Interviewer: The target is a PepSY domain-containing protein from Methyloceanibacter, possibly just one domain of it: MRILITAFALMFAMTTASFATDEALTEEQVEGVQTAIKAMGCTVEDTDIEMEKSGYEAEDVVCEDDVQYDVYLDKDFKVTNKVKED

The starting binder is a nanobody, numbered sequentially along its chain: QVQLQESGGGLVQAGGSLRLSCAASGSISSIYLMGWYRQAPGKQRELVAAIIEGGPANYANSVKGRFTISRDNAANTVYLQMNSLKPEDTAVYYCNVGITVSPDYQQFYWGQGTQVTVSS

Predicted starting complex, target first:
């Protein structure tokens, strides 16, 4: 009883937001973010790109090492910040 | 408190050359990335060339073999040598500089843009 409810509910709550955001992005938006990420020598999955009110966020970005980063862009696909994930 | 000074744009005939410069000044701890983007009227901004600290230069396919990016680390300056210019290269060119603020955080700055116009 406890194992089924606790684990499934927690995982379900953590994952629901990203699906809707992915459906909203156009090919142009995905390409704009991907171009900026590639210019930094990094990679990101299309499904890890989210639209934000002020622009875009690329999550789980991988660069030259095994470390993952969050990268923020404005609406013109200009990178503003790169932050190491915990 | 990082300022970028772009120069070197202008009008040139097709087949000609231009050299863009971008000097970064202010509170600069270390430079992570320097590069150039361009945007033509009614088009999406696109990468032209970028160079990462300790890494190779990266170029858009449309400029490979014609453009060369280089940096002078002592002067915190990035250059773009543009040869064999075509009318399709007409755009505003923007300098981009990424600064390592701490081991876990880079912040990026963008120039105001410099116009390059290539006449046929």
């Amino acid at each position: 009883m406890r194992i089924l409810i606790t684990a499934f509910a927690l995982m379900f709550a953590m994952t629901t937001a990203s699906f809707a955001t992915d459906e909203a992005l156009t090919e142009e938006q995905v390409e704009g973010v991907q171009t900026a990420i590639k210019a930094m020598g990094c990679t990101v999955e299309d499904t890890d790109i989210e639209m934000e009110k002020s622009g875009y966020e690329a999550e789980d970005v991988v660069c030259e090492d095994d470390v993952q980063y969050d990268v923020y862009l404005d609406k013109d696909f200009k990178v503003t910040n790169k932050v190491k994930e915990d | 408190q990082v300022q970028l000074q772009e120069s070197g744009g202008g009008l040139v005939q097709a087949g000609g050359s231009l050299r863009l410069s971008c000097a970064a000044s202010g509170s600069i701890s270390s430079i992570y990335l320097m590069g150039w983007y361009r945007q033509a009227p009614g088009k999406q901004r696109e990468l032209v060339a970028a160079i990462i600290e300790g890494g190779p230069a990266n170029y858009a396919n449309s400029v490979k073999g014609r453009f060369t990016i280089s940096r002078d680390n002592a002067a915190n300056t990035v250059y773009l040598q543009m040869n064999s210019l075509k009318p399709e290269d007409t755009a505003v060119y923007y300098c981009n500089v990424g600064i390592t603020v701490s081991p876990d955080y880079q912040q990026f700055y963008w120039g105001q843009g410099t116009q390059v116009t290539v006449s046929s």

Where do they meet?

Designer: The binder's CDR3 runs along the target's T80 to K84 strand, pairing backbone to backbone. CDR1, CDR2 and framework residues meet the target's helical A39 and M40. All structures and effects here come from a prediction model and may not reflect real binding. Each design is compared with the best so far, the parent sequence.

Interviewer: The binder's F108, in CDR3, rests against the target's M40, V79, T80 and N81. Would F108H change binding?

Designer: Yes, it is predicted to bind far more weakly, and the model cannot place it reliably. Histidine is smaller and more polar, probably a poor match for the greasy M40 and V79.

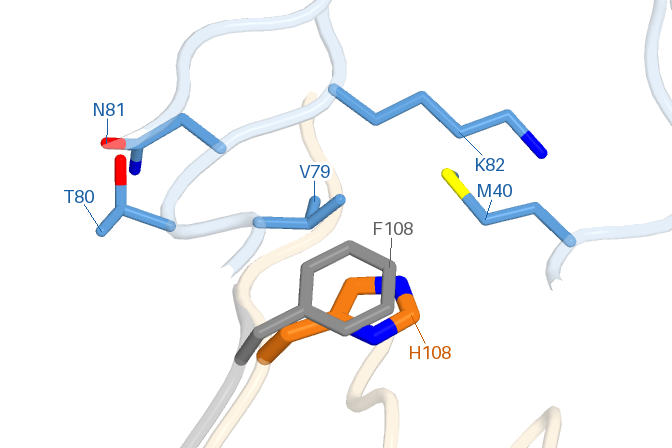
F108H beside the target's M40 and V79 to K82, with the old side chain gray, the new one orange and target residues blue. In every panel, a dashed line is a polar contact in that particular model; only those that persist from model to model count as bonds in the text.

Interviewer: In CDR1, L33 touches the target's M40, while N58 in CDR2 grazes its K38 and A39. If we swap in L33I/N58S, does the binder hold on differently?

Designer: Its predicted hold weakens. Neither new residue keeps a steady contact, and the binder's Y32 loses the target's K82 while its I52 loses M40. Reshaping the cover over M40 may be the cost, though either mutation could be responsible.

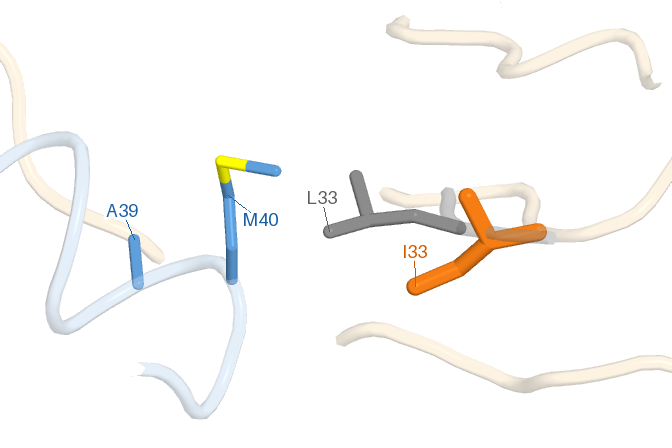
L33I near the target's A39 and M40.

Interviewer: In CDR3, P103 has no lasting contact and Q107 brushes the target's T80 and N81. Do you think P103G/Q107P pushes affinity up or down?

Designer: Far down in the prediction, with no trustworthy placement. Glycine loosens a loop and proline can disrupt a strand, so either might upset the backbone pairing.

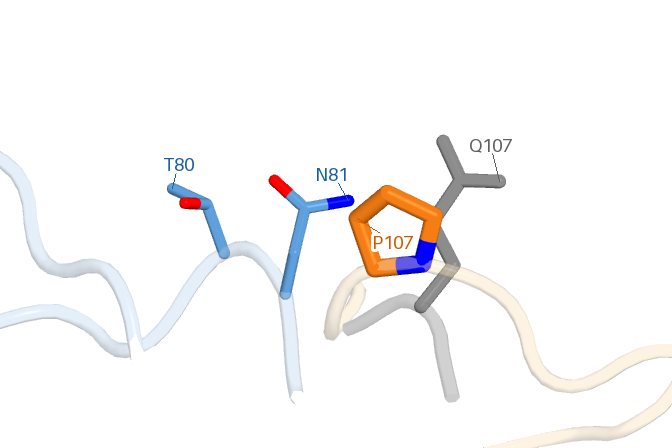
Q107P by the target's T80 and N81, with the variant laid onto the earlier design's pose.

Interviewer: Back to N58, at the fringe of the target's K38 and A39. Up, down or flat after N58R?

Designer: Up, the model says, so this becomes the parent sequence. The arginine lightly reaches the target's K38 through G41, perhaps suiting the exposed carbonyls at that helix end. The binder's Y37 gains the target's A39 and its F108 gains K82, but Y32 and L33 lose M40, so the contacts give no simple explanation.

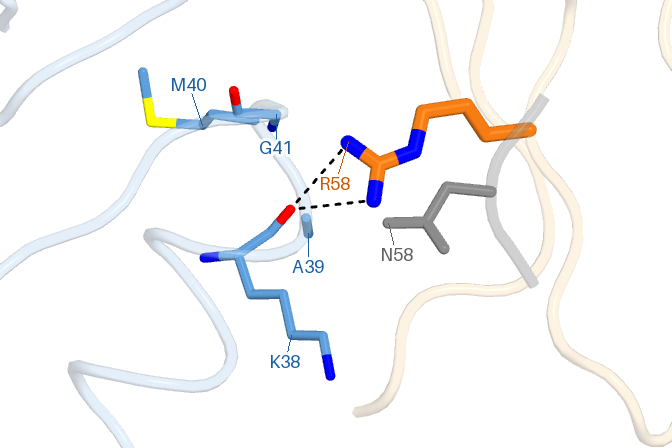
N58R beside the target's K38, A39, M40 and G41.

Interviewer: Y105 in CDR3 hydrogen-bonds to the target's N81 and lies against both N81 and V83. Would Y105Q bind any differently?

Designer: Essentially no differently, as predicted. Glutamine keeps the hydrogen bond and the V83 contact, suggesting the ring is dispensable. The parent sequence stays.

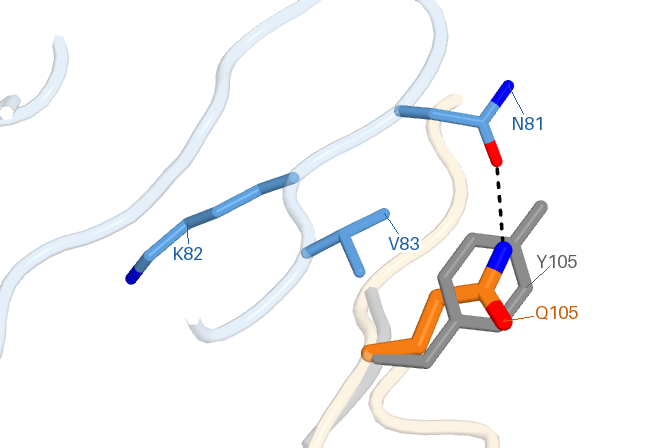
Y105Q with the target's N81, K82 and V83.

Interviewer: Y105 and F108 together cover the target's M40 and V79 to V83. Does swapping in Y105N/F108H alter the hold?

Designer: The modelled hold is far weaker, with no dependable pose. F108H was damaging alone and could account for this, so we learn little about the asparagine.

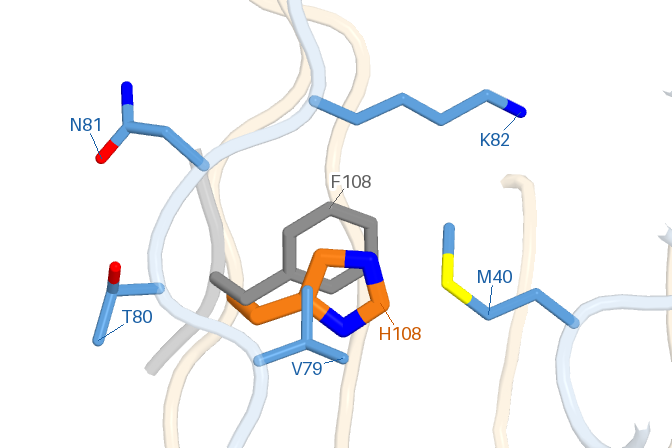
F108H near the target's M40 and V79 to K82.

Interviewer: Y32 in CDR1 hydrogen-bonds to the target's K82, and D104 in CDR3 pairs with the backbone of its K84. Which way would you expect Y32S/D104P to push affinity?

Designer: Steeply down, by prediction, and the placement becomes uncertain. Serine probably cannot reach K82, and proline lacks a backbone NH for strand pairing. Either or both may matter.

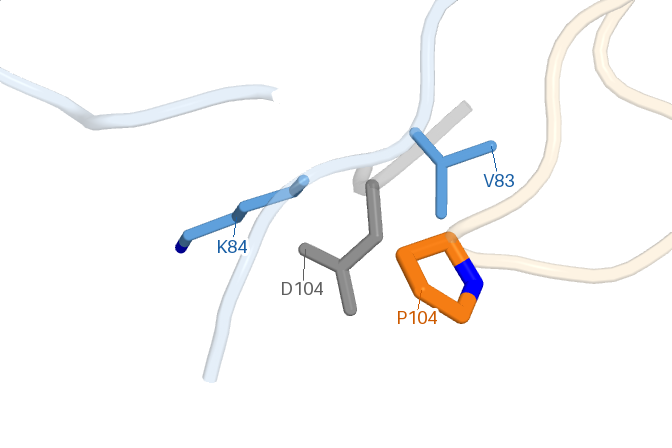
D104P next to the target's V83 and K84.

Interviewer: Again take Y105, on the target's N81 and V83, and F108, spanning its M40 and strand. Up, down or flat for Y105V/F108H?

Designer: Far down, as computed. Valine touches only V83, and histidine keeps V79 and T80 but gives up M40, N81 and K82. The binder's Y32 also loses its bond to K82. This fits a need for phenylalanine, though valine may contribute.

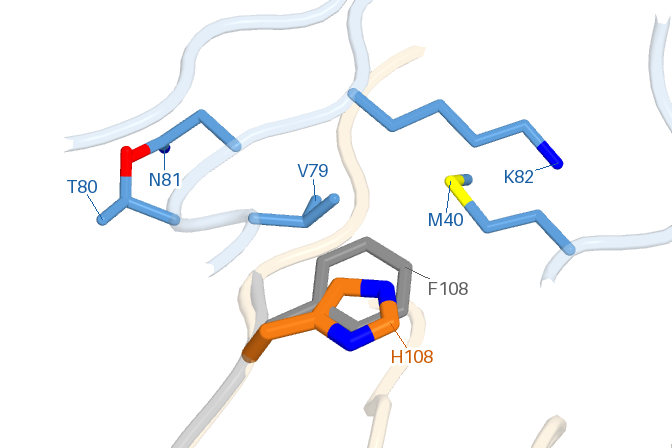
F108H with the target's M40 and V79 to K82.

Interviewer: Q106 in CDR3 lies against the target's K82 and pairs with its backbone. Would Q106I bind differently from the parent sequence?

Designer: Yes, more weakly in the model. Both contacts survive, and the binder's Q107 even gains hydrogen bonds to the target's T80 and N81. The contacts don't explain the drop.

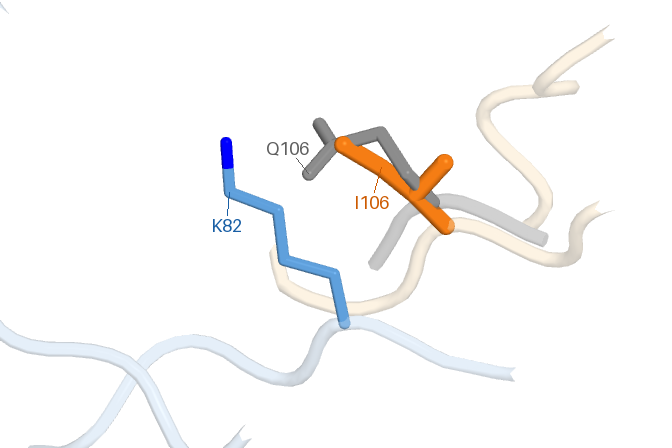
Q106I beside the target's K82.

Interviewer: If Y105M replaces the tyrosine on the target's N81 and V83, does the hold change?

Designer: Not really, the prediction is about the same. Methionine keeps V83 without bonding to N81, and the binder's F108 slips off the target's M40. The N81 bond seems optional too. The parent sequence stays.

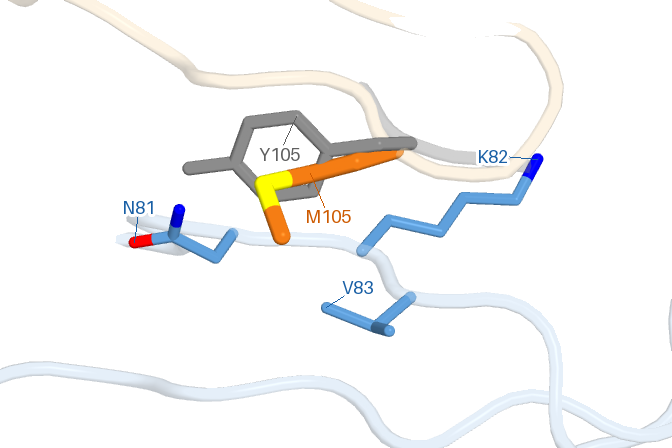
Y105M with the target's N81, K82 and V83.

Interviewer: I52 in CDR2 touches the target's M40, as F108 does alongside its strand contacts. What's your opinion on affinity after I52L/F108Y?

Designer: It is predicted to fall sharply. Leucine loses M40, while tyrosine keeps everything but the target's K82. The lost contact or a hydroxyl in greasy surroundings could be the cause, and this pair cannot separate them.

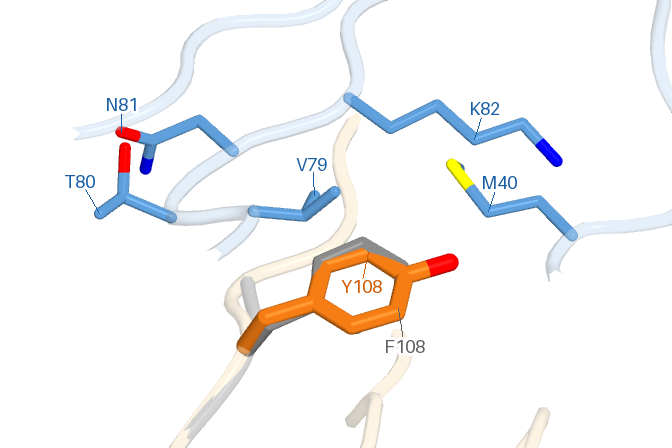
F108Y against the target's M40 and V79 to K82.

Interviewer: Y32 has that hydrogen bond to the target's K82. Up, down or flat with Y32I alone?

Designer: Down, the model says. Isoleucine makes no lasting contact, presumably lacking tyrosine's reach and hydroxyl.

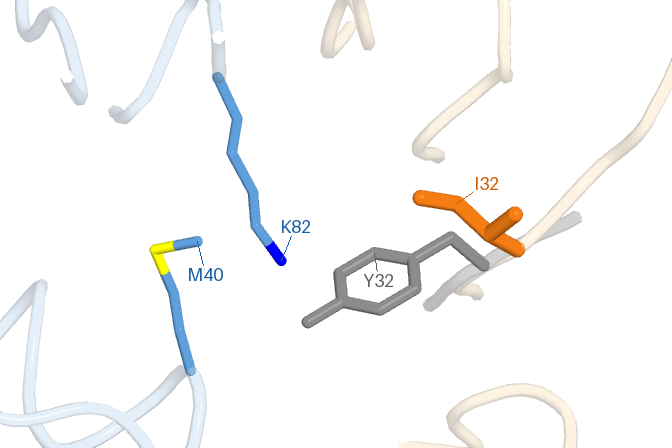
Y32I near the target's M40 and K82.

Interviewer: Would F108L, replacing the ring between the target's M40 and its strand, change binding?

Designer: Yes, predicted binding is weaker. Leucine keeps V79 and the T80 backbone bond but loses M40, N81 and K82, and the binder's Y32 lets go of K82. Hydrophobicity alone seems insufficient without the ring's breadth.

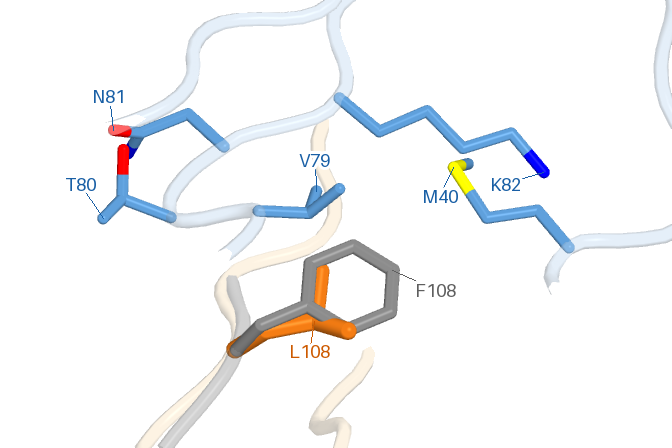
F108L with the target's M40 and V79 to K82.

Interviewer: A57 in CDR2 has no steady contact, and Q106 pairs with the target's K82. Does swapping in A57P/Q106V change the hold?

Designer: It holds on better in the model and becomes the parent sequence. Valine keeps both K82 contacts, and proline stays clear of the target. The binder's L33 regains the target's M40 and Q107 bonds to the T80 backbone, though F108 loses K82. Proline may stiffen CDR2. Valine favors strands, but so does isoleucine, which fared worse, so the credit stays unassigned.

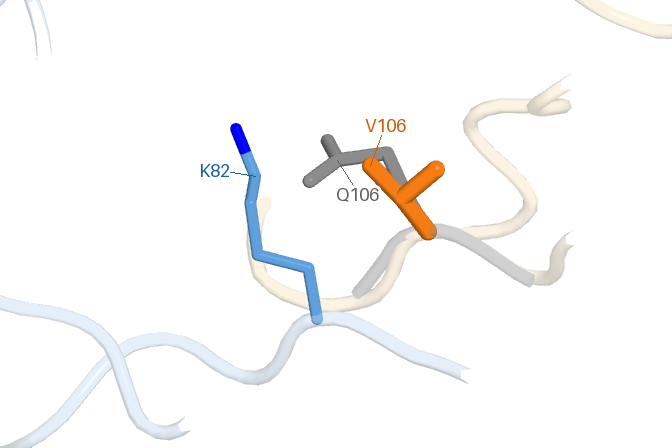
Q106V beside the target's K82.

Interviewer: D104 rests on the target's K84 and pairs with its backbone, and Q107 now bonds to its T80 backbone. Do you see D104E/Q107N raising or lowering affinity?

Designer: Lowering it, by prediction. Glutamate keeps the K84 contacts, while the shorter asparagine bonds to the target's N81 in place of T80. That switch may be the cost, but it isn't isolated.

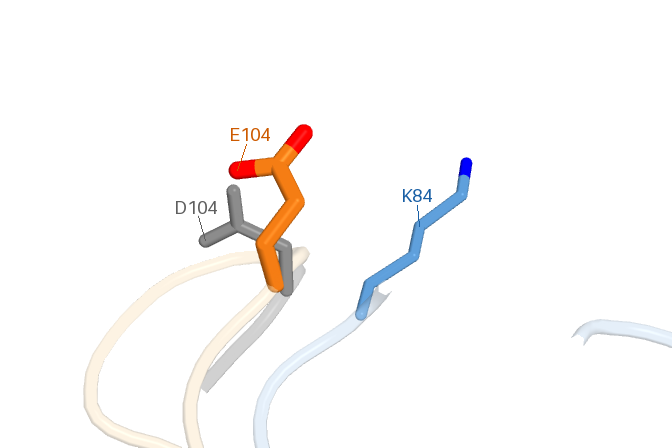
D104E next to the target's K84.

Interviewer: G55 in CDR2 makes no steady contact, and D104 still sits on the target's K84. Up, down or flat for G55R/D104E?

Designer: Up, as modelled, giving a new parent sequence. The arginine forms a salt bridge with the target's E64 and a hydrogen bond to its G41 backbone, and the binder's R58 now bonds to the target's K38 backbone. Glutamate keeps the same K84 contacts. The new charge pair is a plausible reason, although G55R never appears alone.

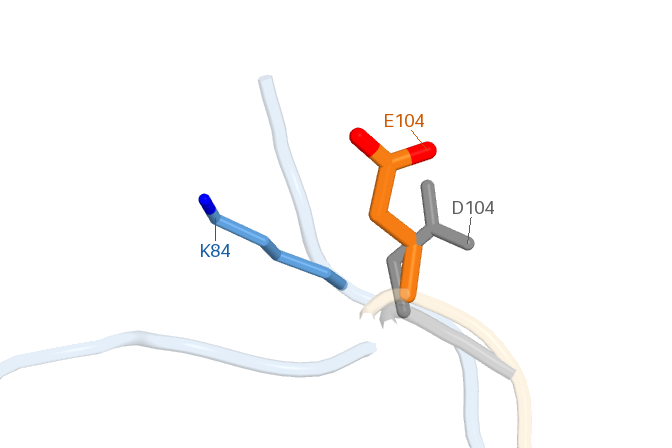
D104E with the target's K84.

Interviewer: Neither M34 in CDR1 nor P103 in CDR3 steadily touches the target. Would M34A/P103E make a difference?

Designer: Yes, it is expected to bind far more weakly. Alanine makes no contact and glutamate only skims the target's K84, so contacts explain little. Position 34 usually points into a nanobody's core and proline restrains a loop, so the binder's own shape may suffer.

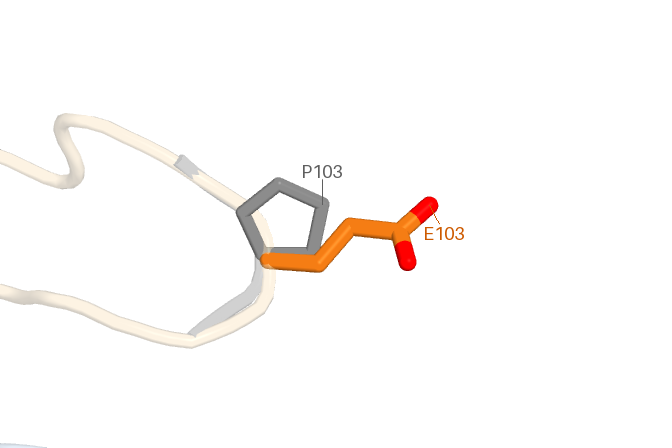
P103E, with no target residue close enough to be drawn.

Interviewer: Which design comes out best overall?

Designer: The one carrying G55R/A57P/N58R/D104E/Q106V, predicted to bind far better than the start, with a confidently modelled interface: QVQLQESGGGLVQAGGSLRLSCAASGSISSIYLMGWYRQAPGKQRELVAAIIEGRPPRYANSVKGRFTISRDNAANTVYLQMNSLKPEDTAVYYCNVGITVSPEYVQFYWGQGTQVTVSS

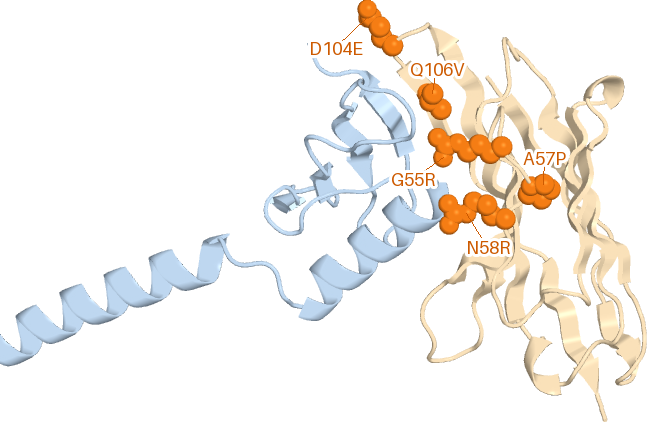
The final complex, with the target pale blue, the binder pale orange and the side chains that differ from the start as orange spheres.

Interviewer: What does this target want from a binder?

Designer: The predictions favor a CDR3 strand whose positions 104, 106 and 108 pair with the backbone of the target's K84, K82 and T80. They favor phenylalanine at 108, bridging that strand and the target's M40, and tyrosine at 32, reaching its K82. The best design keeps L33 and I52 around M40 and Q107 on T80, with framework Y37 and L47 on the target's A39 and R45 and W110 on its K78. In CDR2, arginine is favored at 58, by the helix end, and probably at 55, facing the target's E64. Position 105 tolerates tyrosine, glutamine or methionine over the target's V83.

They disfavor histidine or leucine at 108 and isoleucine at 32 or 106. On the evidence of paired mutations only, they also argue against proline at 104 or 107 and against replacing M34 or P103.